Student: The target is the bacterial protein Pathogenicity locus, or possibly one domain of it: MPFSKEEKEALIELKGVGPTVIKRFEEIGIHSLEELKQYNAEDIAETVASMLNTTCWKNSPQAKSAINAAISLAKK

The starting minibinder is: GIRYFYAELIRRTKGKDKVIDSVEGFVDVKDLDKIVKAVKKMMKKNKVDAKDILREAGKALKEHPEEYDYSFINFKGNIIVDIMLLN

In silico complex, binder last:
């Protein structure tokens, strides 16, 4: 179950949040802003990094910033 | 369009991976070869010679620019470059 059209449109307006970040959320099992708000950015970044067998997602400042922005939107 | 890249240079020793350097930047989609140039400079800075990785990265970015995550390992298996490319 993907994010709704309305949720995707809200997410994409955030700096650094584009189709890639949204795809990664869905791949690790996060499909709504309601679900997203329950996580911290470090846990999401670690989960994506583990899924892709790479450290880039947990080390990149811009990936961390994008994830934090998305969580902040979800908590509004 | 402009895309963000983040690349890591990784040394693998006895199955243990260590990130020894990283580089990031912004590139136009028609100038993705600049990512390979940035990786080459990073390798030179760290006295790493992995021309096979540079060749494979250039090929992958040219042929598959729509991918978001790339991983390359040299022939000996002790050097890895991971590239994250966001839109």
């Amino acid at each position: 179950m993907p994010f709704s059209k309305e949720e995707k449109e809200a997410l994409i307006e955030l700096k650094g949040v584009g189709p890639t970040v949204i795809k990664r959320f869905e791949e690790i099992g996060i499909h709504s802003l309601e679900e997203l708000k329950q996580y911290n950015a470090e846990d999401i970044a670690e989960t994506v990094a583990s899924m892709l067998n790479t450290t880039c997602w947990k080390n990149s400042p811009q990936a961390k910033s994008a994830i934090n922005a998305a969580i902040s939107l979800a908590k509004k | 369009g402009i895309r963000y890249f983040y690349a890591e240079l990784i040394r693998r020793t006895k199955g243990k991976d260590k990130v020894i350097d990283s580089v990031e930047g912004f590139v136009d989609v028609k100038d993705l070869d600049k990512i390979v140039k940035a990786v080459k400079k990073m390798m030179k800075k760290n006295k790493v010679d992995a021309k096979d990785i540079l060749r494979e990265a250039g090929k992958a970015l040219k042929e598959h620019p729509e991918e978001y995550d790339y991983s390359f390992i040299n022939f000996k298996g002790n050097i890895i470059v991971d590239i994250m490319l966001l839109n």

All structures and outcomes here are computed predictions, and none comes from an experiment.

The first round is D69E. On binder strand 3, Asp69 forms a salt bridge with target Arg24, rests against Leu52 and hydrogen-bonds to Trp57. What happens?

Tutor: The change is predicted to improve binding greatly, making this the best design so far. Glu69 keeps the Leu52 and Trp57 contacts, though the salt bridge is absent here. Binder Tyr6 and Glu24 now meet target Pro61, and binder Met84 meets target Ser60, so the longer side chain may let the sheet settle more snugly.

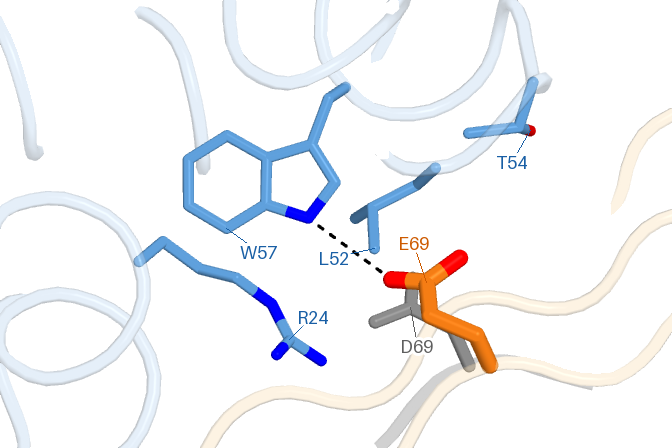
D69E, with the old side chain gray, the new one orange, and target Arg24, Leu52, Thr54 and Trp57 blue. Only one of the repeated predictions is pictured each time, with dashes for its possible hydrogen bonds; some don't hold up in repeat predictions, and the text doesn't count them.

Student: What about D82N, on strand 4? Asp82 now only grazes target Thr54 and Cys56.

Tutor: It gives a poorer predicted binder, so Asp82 stays. Asn82 brushes the same residues plus Thr55, and binder Met84 leaves target Ser60. The charge may matter, but such faint contacts explain little.

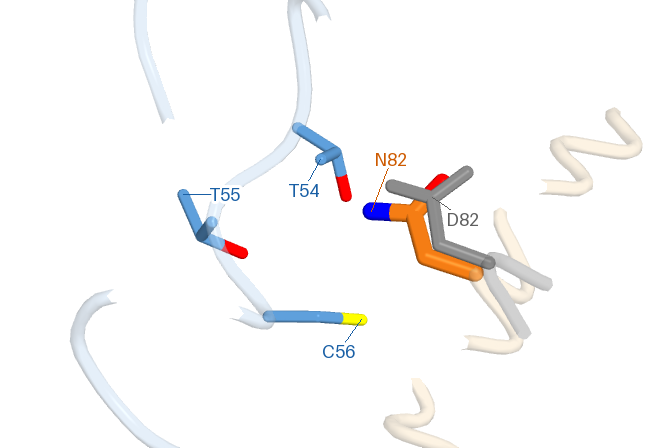
D82N beside target Thr54, Thr55 and Cys56.

Student: E69V replaces the glutamate that touches target Leu52 and bonds to Trp57. How does it fare?

Tutor: It is far inferior by the score. Val69 still touches Leu52, but its short, nonpolar side chain cannot hydrogen-bond to Trp57, which probably accounts for the loss.

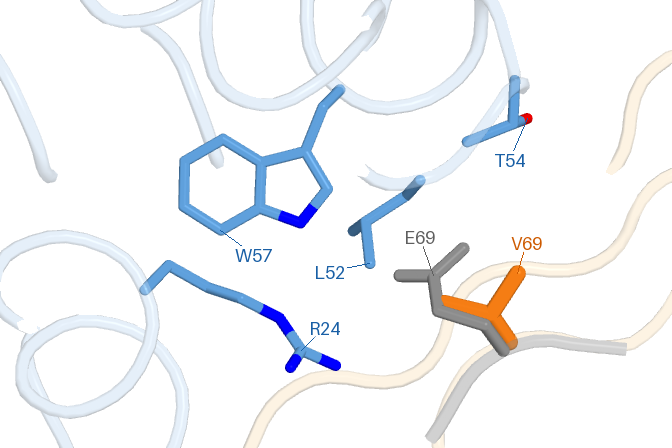
E69V with target Arg24, Leu52, Thr54 and Trp57.

Student: On strand 1, Glu8 hydrogen-bonds to target Thr55 and Asn59 and lies against Thr55 and Cys56. What does E8N do?

Tutor: It is predicted to impair binding severely. The binder shifts, Asn8 bonds to target Gln62 instead, and binder Tyr4 loses target Ser60 and Gln62. Glutamate's bonds may be what keeps the sheet aligned.

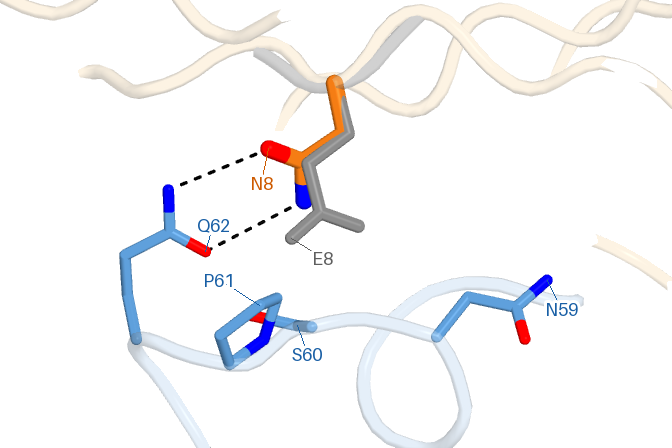
E8N, with the old binder laid onto the new pose, near target Asn59, Ser60, Pro61 and Gln62.

Student: And F26S? Phe26, on strand 2, leans on target Gln62.

Tutor: That is a much poorer predicted binder. Ser26 makes no lasting contact, and binder Tyr4 loses its bond to target Ser60 while picking up Lys15 and Gly16. The ring seems to brace this side of the interface.

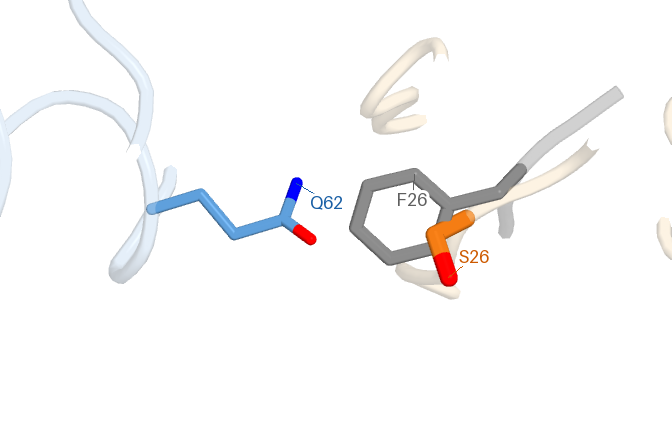
F26S next to target Gln62.

Student: E8D shortens the glutamate that bonds to target Thr55 and Asn59. What is the result?

Tutor: By the score it is far inferior, and the binder cannot be placed reliably on the target. Aspartate keeps the charge but is a methylene shorter, which suggests that reach matters here.

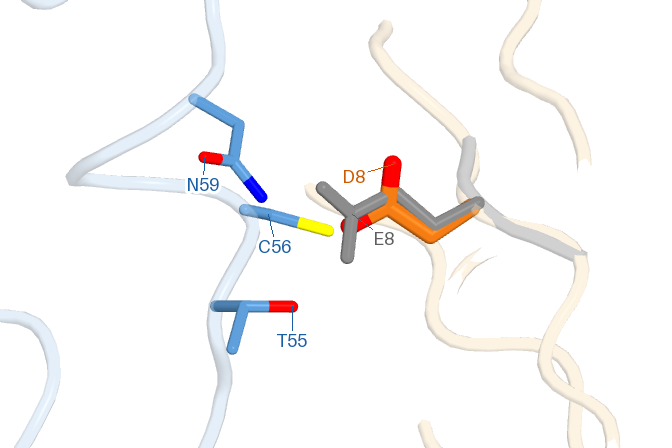
E8D laid onto the earlier design's pose, with target Thr55, Cys56 and Asn59.

Student: Met84, on strand 4, nestles against target Cys56, Trp57 and Ser60. How does M84Y do?

Tutor: It is predicted to impair binding greatly, and no dependable bound arrangement emerges. A rigid, bulky ring probably cannot fit where flexible methionine does.

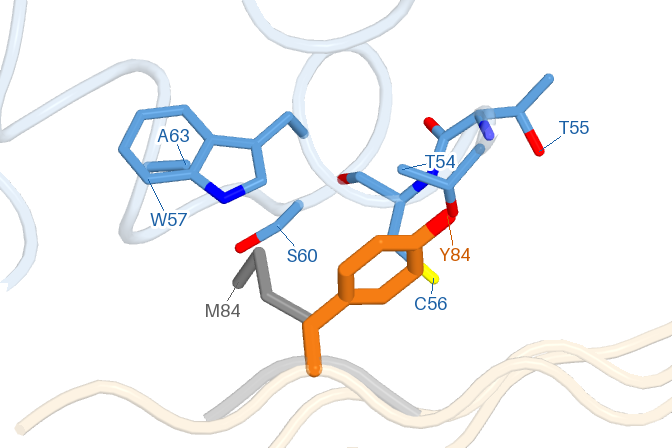
M84Y laid onto the earlier design's pose, with target Thr54, Thr55, Cys56, Trp57, Ser60 and Ala63.

Student: What if F26N puts an amide in place of the ring against target Gln62?

Tutor: The variant is a far poorer predicted binder. Asn26 only skims Gln62, while binder Leu86 loses target Thr20 and binder Asn87 loses target Pro19. Weaker packing here apparently unsettles the binder's C-terminal end too.

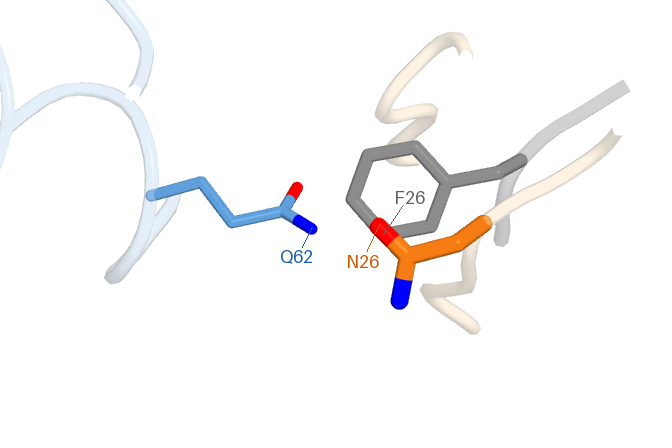
F26N beside target Gln62.

Student: Tyr6, on strand 1, lies across target Cys56, Asn59, Ser60 and Pro61. What comes of Y6D?

Tutor: It is far inferior by the score, with no trustworthy placement of the binder. Aspartate likely removes a broad packing surface and puts a charge where shedding water is costly.

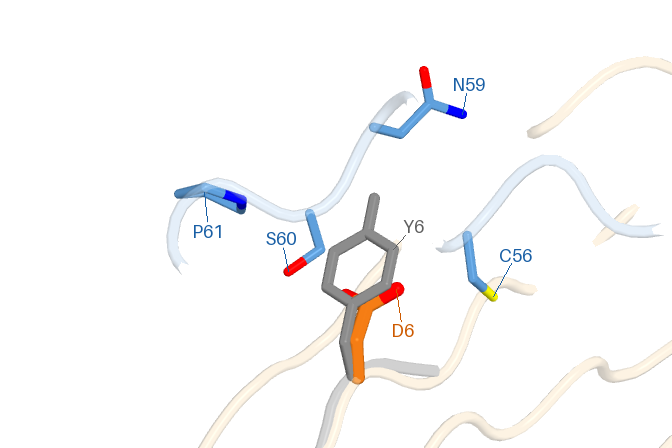
Y6D laid onto the earlier design's pose, with target Cys56, Asn59, Ser60 and Pro61.

Student: F26E swaps the phenylalanine on target Gln62 for an acid. How does that compare?

Tutor: This change is predicted to impair binding sharply. Glu26 merely brushes target Lys15, and binder Tyr4 loses target Ser60 and Gln62. As with serine and asparagine, a polar side chain seems unable to replace the ring's packing.

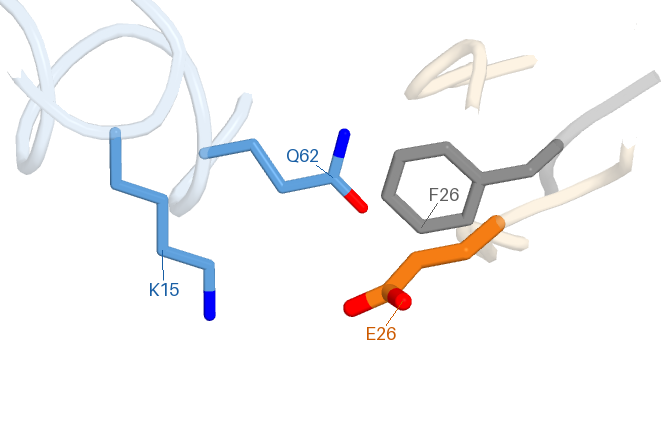
F26E with target Lys15 and Gln62.

Student: Tyr68, in a binder loop, rests on target Thr20. What does Y68S give?

Tutor: A much poorer predicted binder. Ser68 hardly reaches target Thr20 and Arg24, binder Met84 loses target Ser60, and binder Leu86 loses target Trp57. Tyrosine's bulk may support the packing around it.

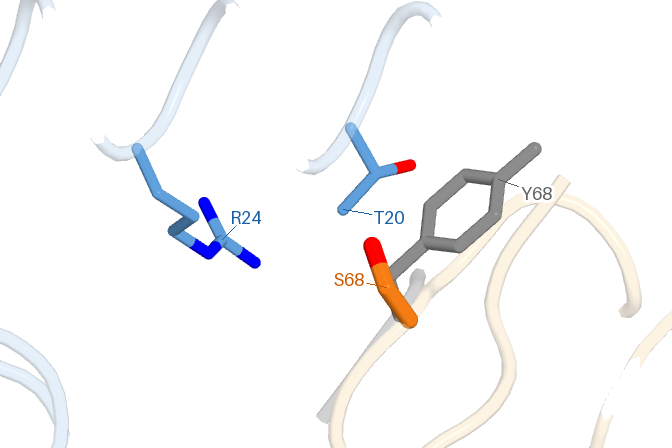
Y68S near target Thr20 and Arg24.

Student: Next is N87D. The C-terminal Asn87 touches target Pro19 and hydrogen-bonds to Thr20's backbone and side chain. What happens?

Tutor: The variant is superior by the score, so N87D joins D69E in the best design so far. Asp87 makes the same contacts. Pro19 and Thr20 begin a target helix, where free backbone NH groups and a partial positive charge plausibly favor a carboxylate.

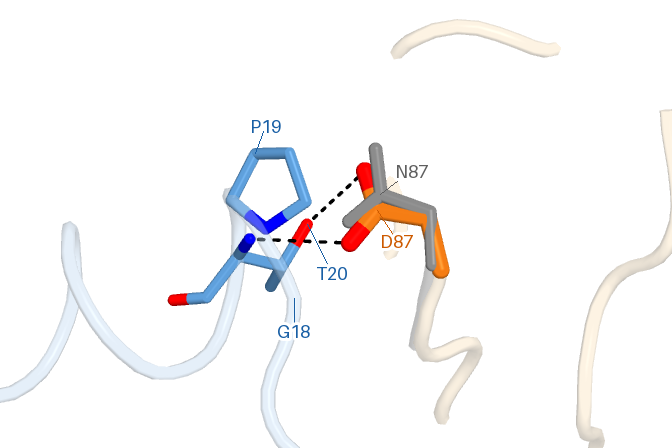
N87D with target Gly18, Pro19 and Thr20.

Student: And I10E? Ile10, on strand 1, has only glancing contact with target Thr55.

Tutor: It is predicted to impair binding, so Ile10 stays. Glu10 touches Thr55 just as lightly, and the contacts do not explain the difference. Isoleucine may simply suit a strand better.

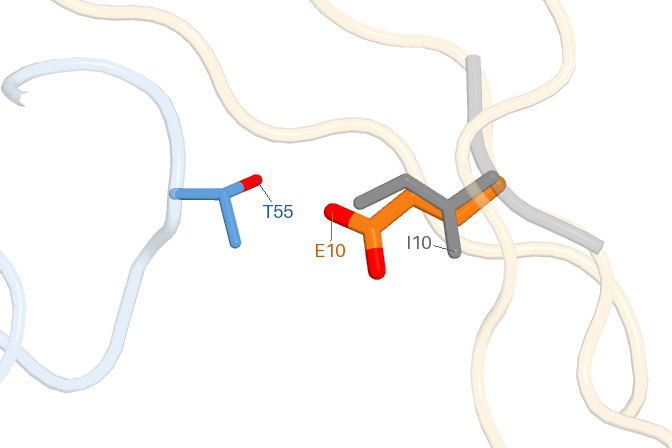
I10E beside target Thr55.

Student: Ser71, on strand 3, has no consistent contact with the target. What does S71R do?

Tutor: It makes a better predicted binder and is carried forward. Arg71 hydrogen-bonds to the backbone of Asn53 in a target loop, and binder Asp82 bonds to target Thr54. Arginine's length probably spans a gap that serine cannot.

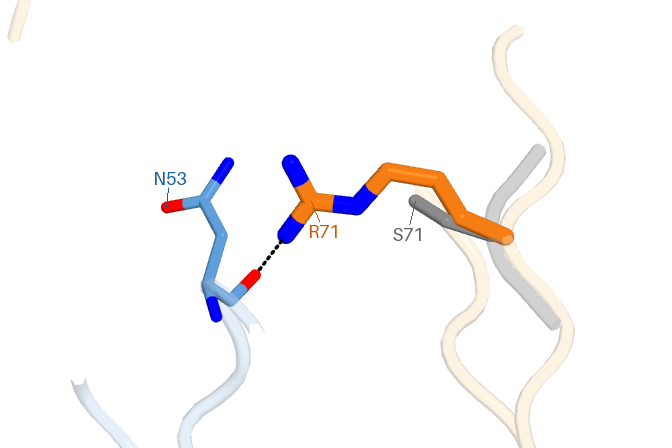
S71R with target Asn53.

Student: With Arg71 and Asp87 in place, Met84 still sits against target Cys56, Trp57 and Ser60. How does M84Y fare in this design?

Tutor: It is far inferior by the score, again without a reliable bound arrangement. The changes elsewhere seem to make no room for the ring.

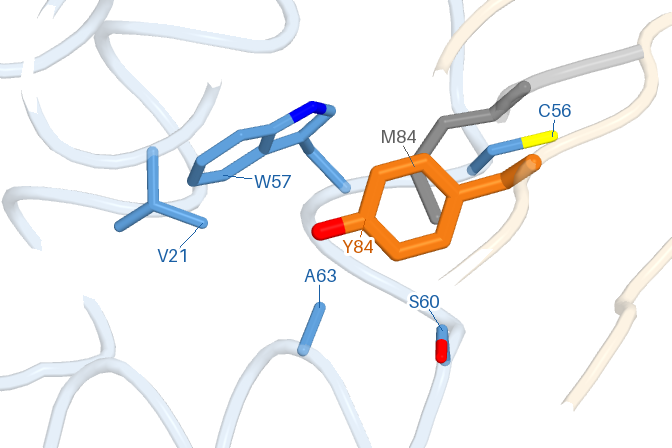
M84Y among target Val21, Cys56, Trp57, Ser60 and Ala63.

Student: What about E8S, at the glutamate that bonds to target Thr55 and Asn59 and touches Cys56?

Tutor: It is predicted to impair binding greatly. Ser8 bonds to Thr55 but not Asn59, and binder Glu69 loses a salt bridge to target Arg24 that is present in the best design so far. Like asparagine and aspartate, serine is probably too short to link Thr55 and Asn59.

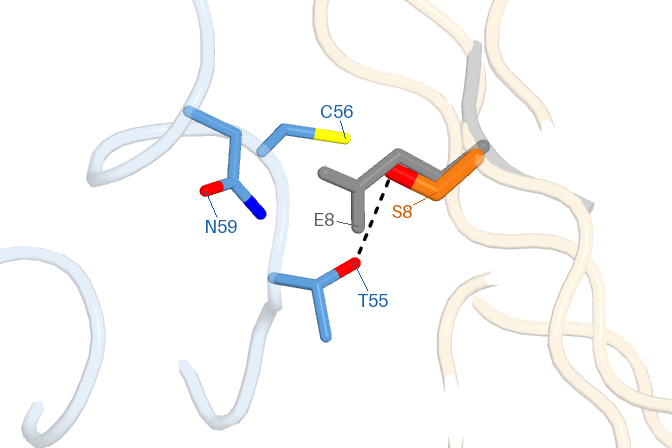
E8S with target Thr55, Cys56 and Asn59.

Student: Which design is best overall?

Tutor: The one carrying D69E, S71R and N87D, a far better predicted binder than the start, with a confidently modelled interface. Its sequence is: GIRYFYAELIRRTKGKDKVIDSVEGFVDVKDLDKIVKAVKKMMKKNKVDAKDILREAGKALKEHPEEYEYRFINFKGNIIVDIMLLD

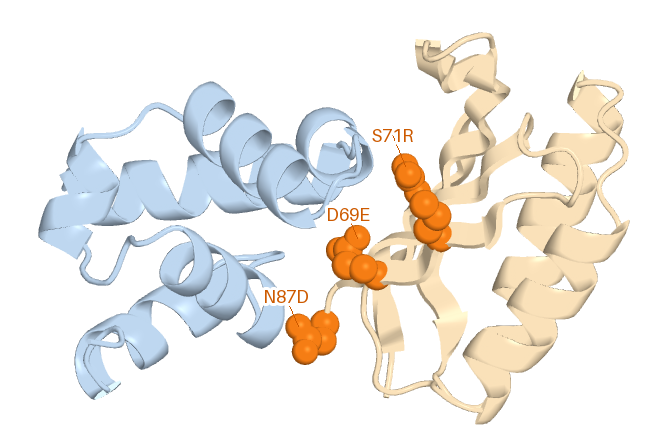
The final complex, with the target pale blue, the binder pale orange and the side chains that differ from the start as orange spheres.

Student: So what does this target want from a binder?

Tutor: The predictions favor a sheet that covers the target from Leu52 to Ala63. At its center, they favor an aromatic Tyr6 and a flexible, nonpolar Met84 around target Cys56 and Ser60. Toward the edges they favor rings, with Phe26 on target Gln62 and Tyr68 on target Thr20. Binder Tyr4 and Leu86 add packing, though no round tests them.

Polar contacts appear to need reach: Glu8 to target Thr55 and Asn59, Glu69 to target Trp57 and Arg24, and Arg71 to the backbone of target Asn53. An acid is preferred to an amide at binder position 87, by the start of the target helix, and at 82, near target Thr54.

The predictions argue against shortening Glu8 or Glu69, trading the rings at 6, 26 or 68 for smaller polar or acidic side chains, putting tyrosine at 84, or placing glutamate at 10.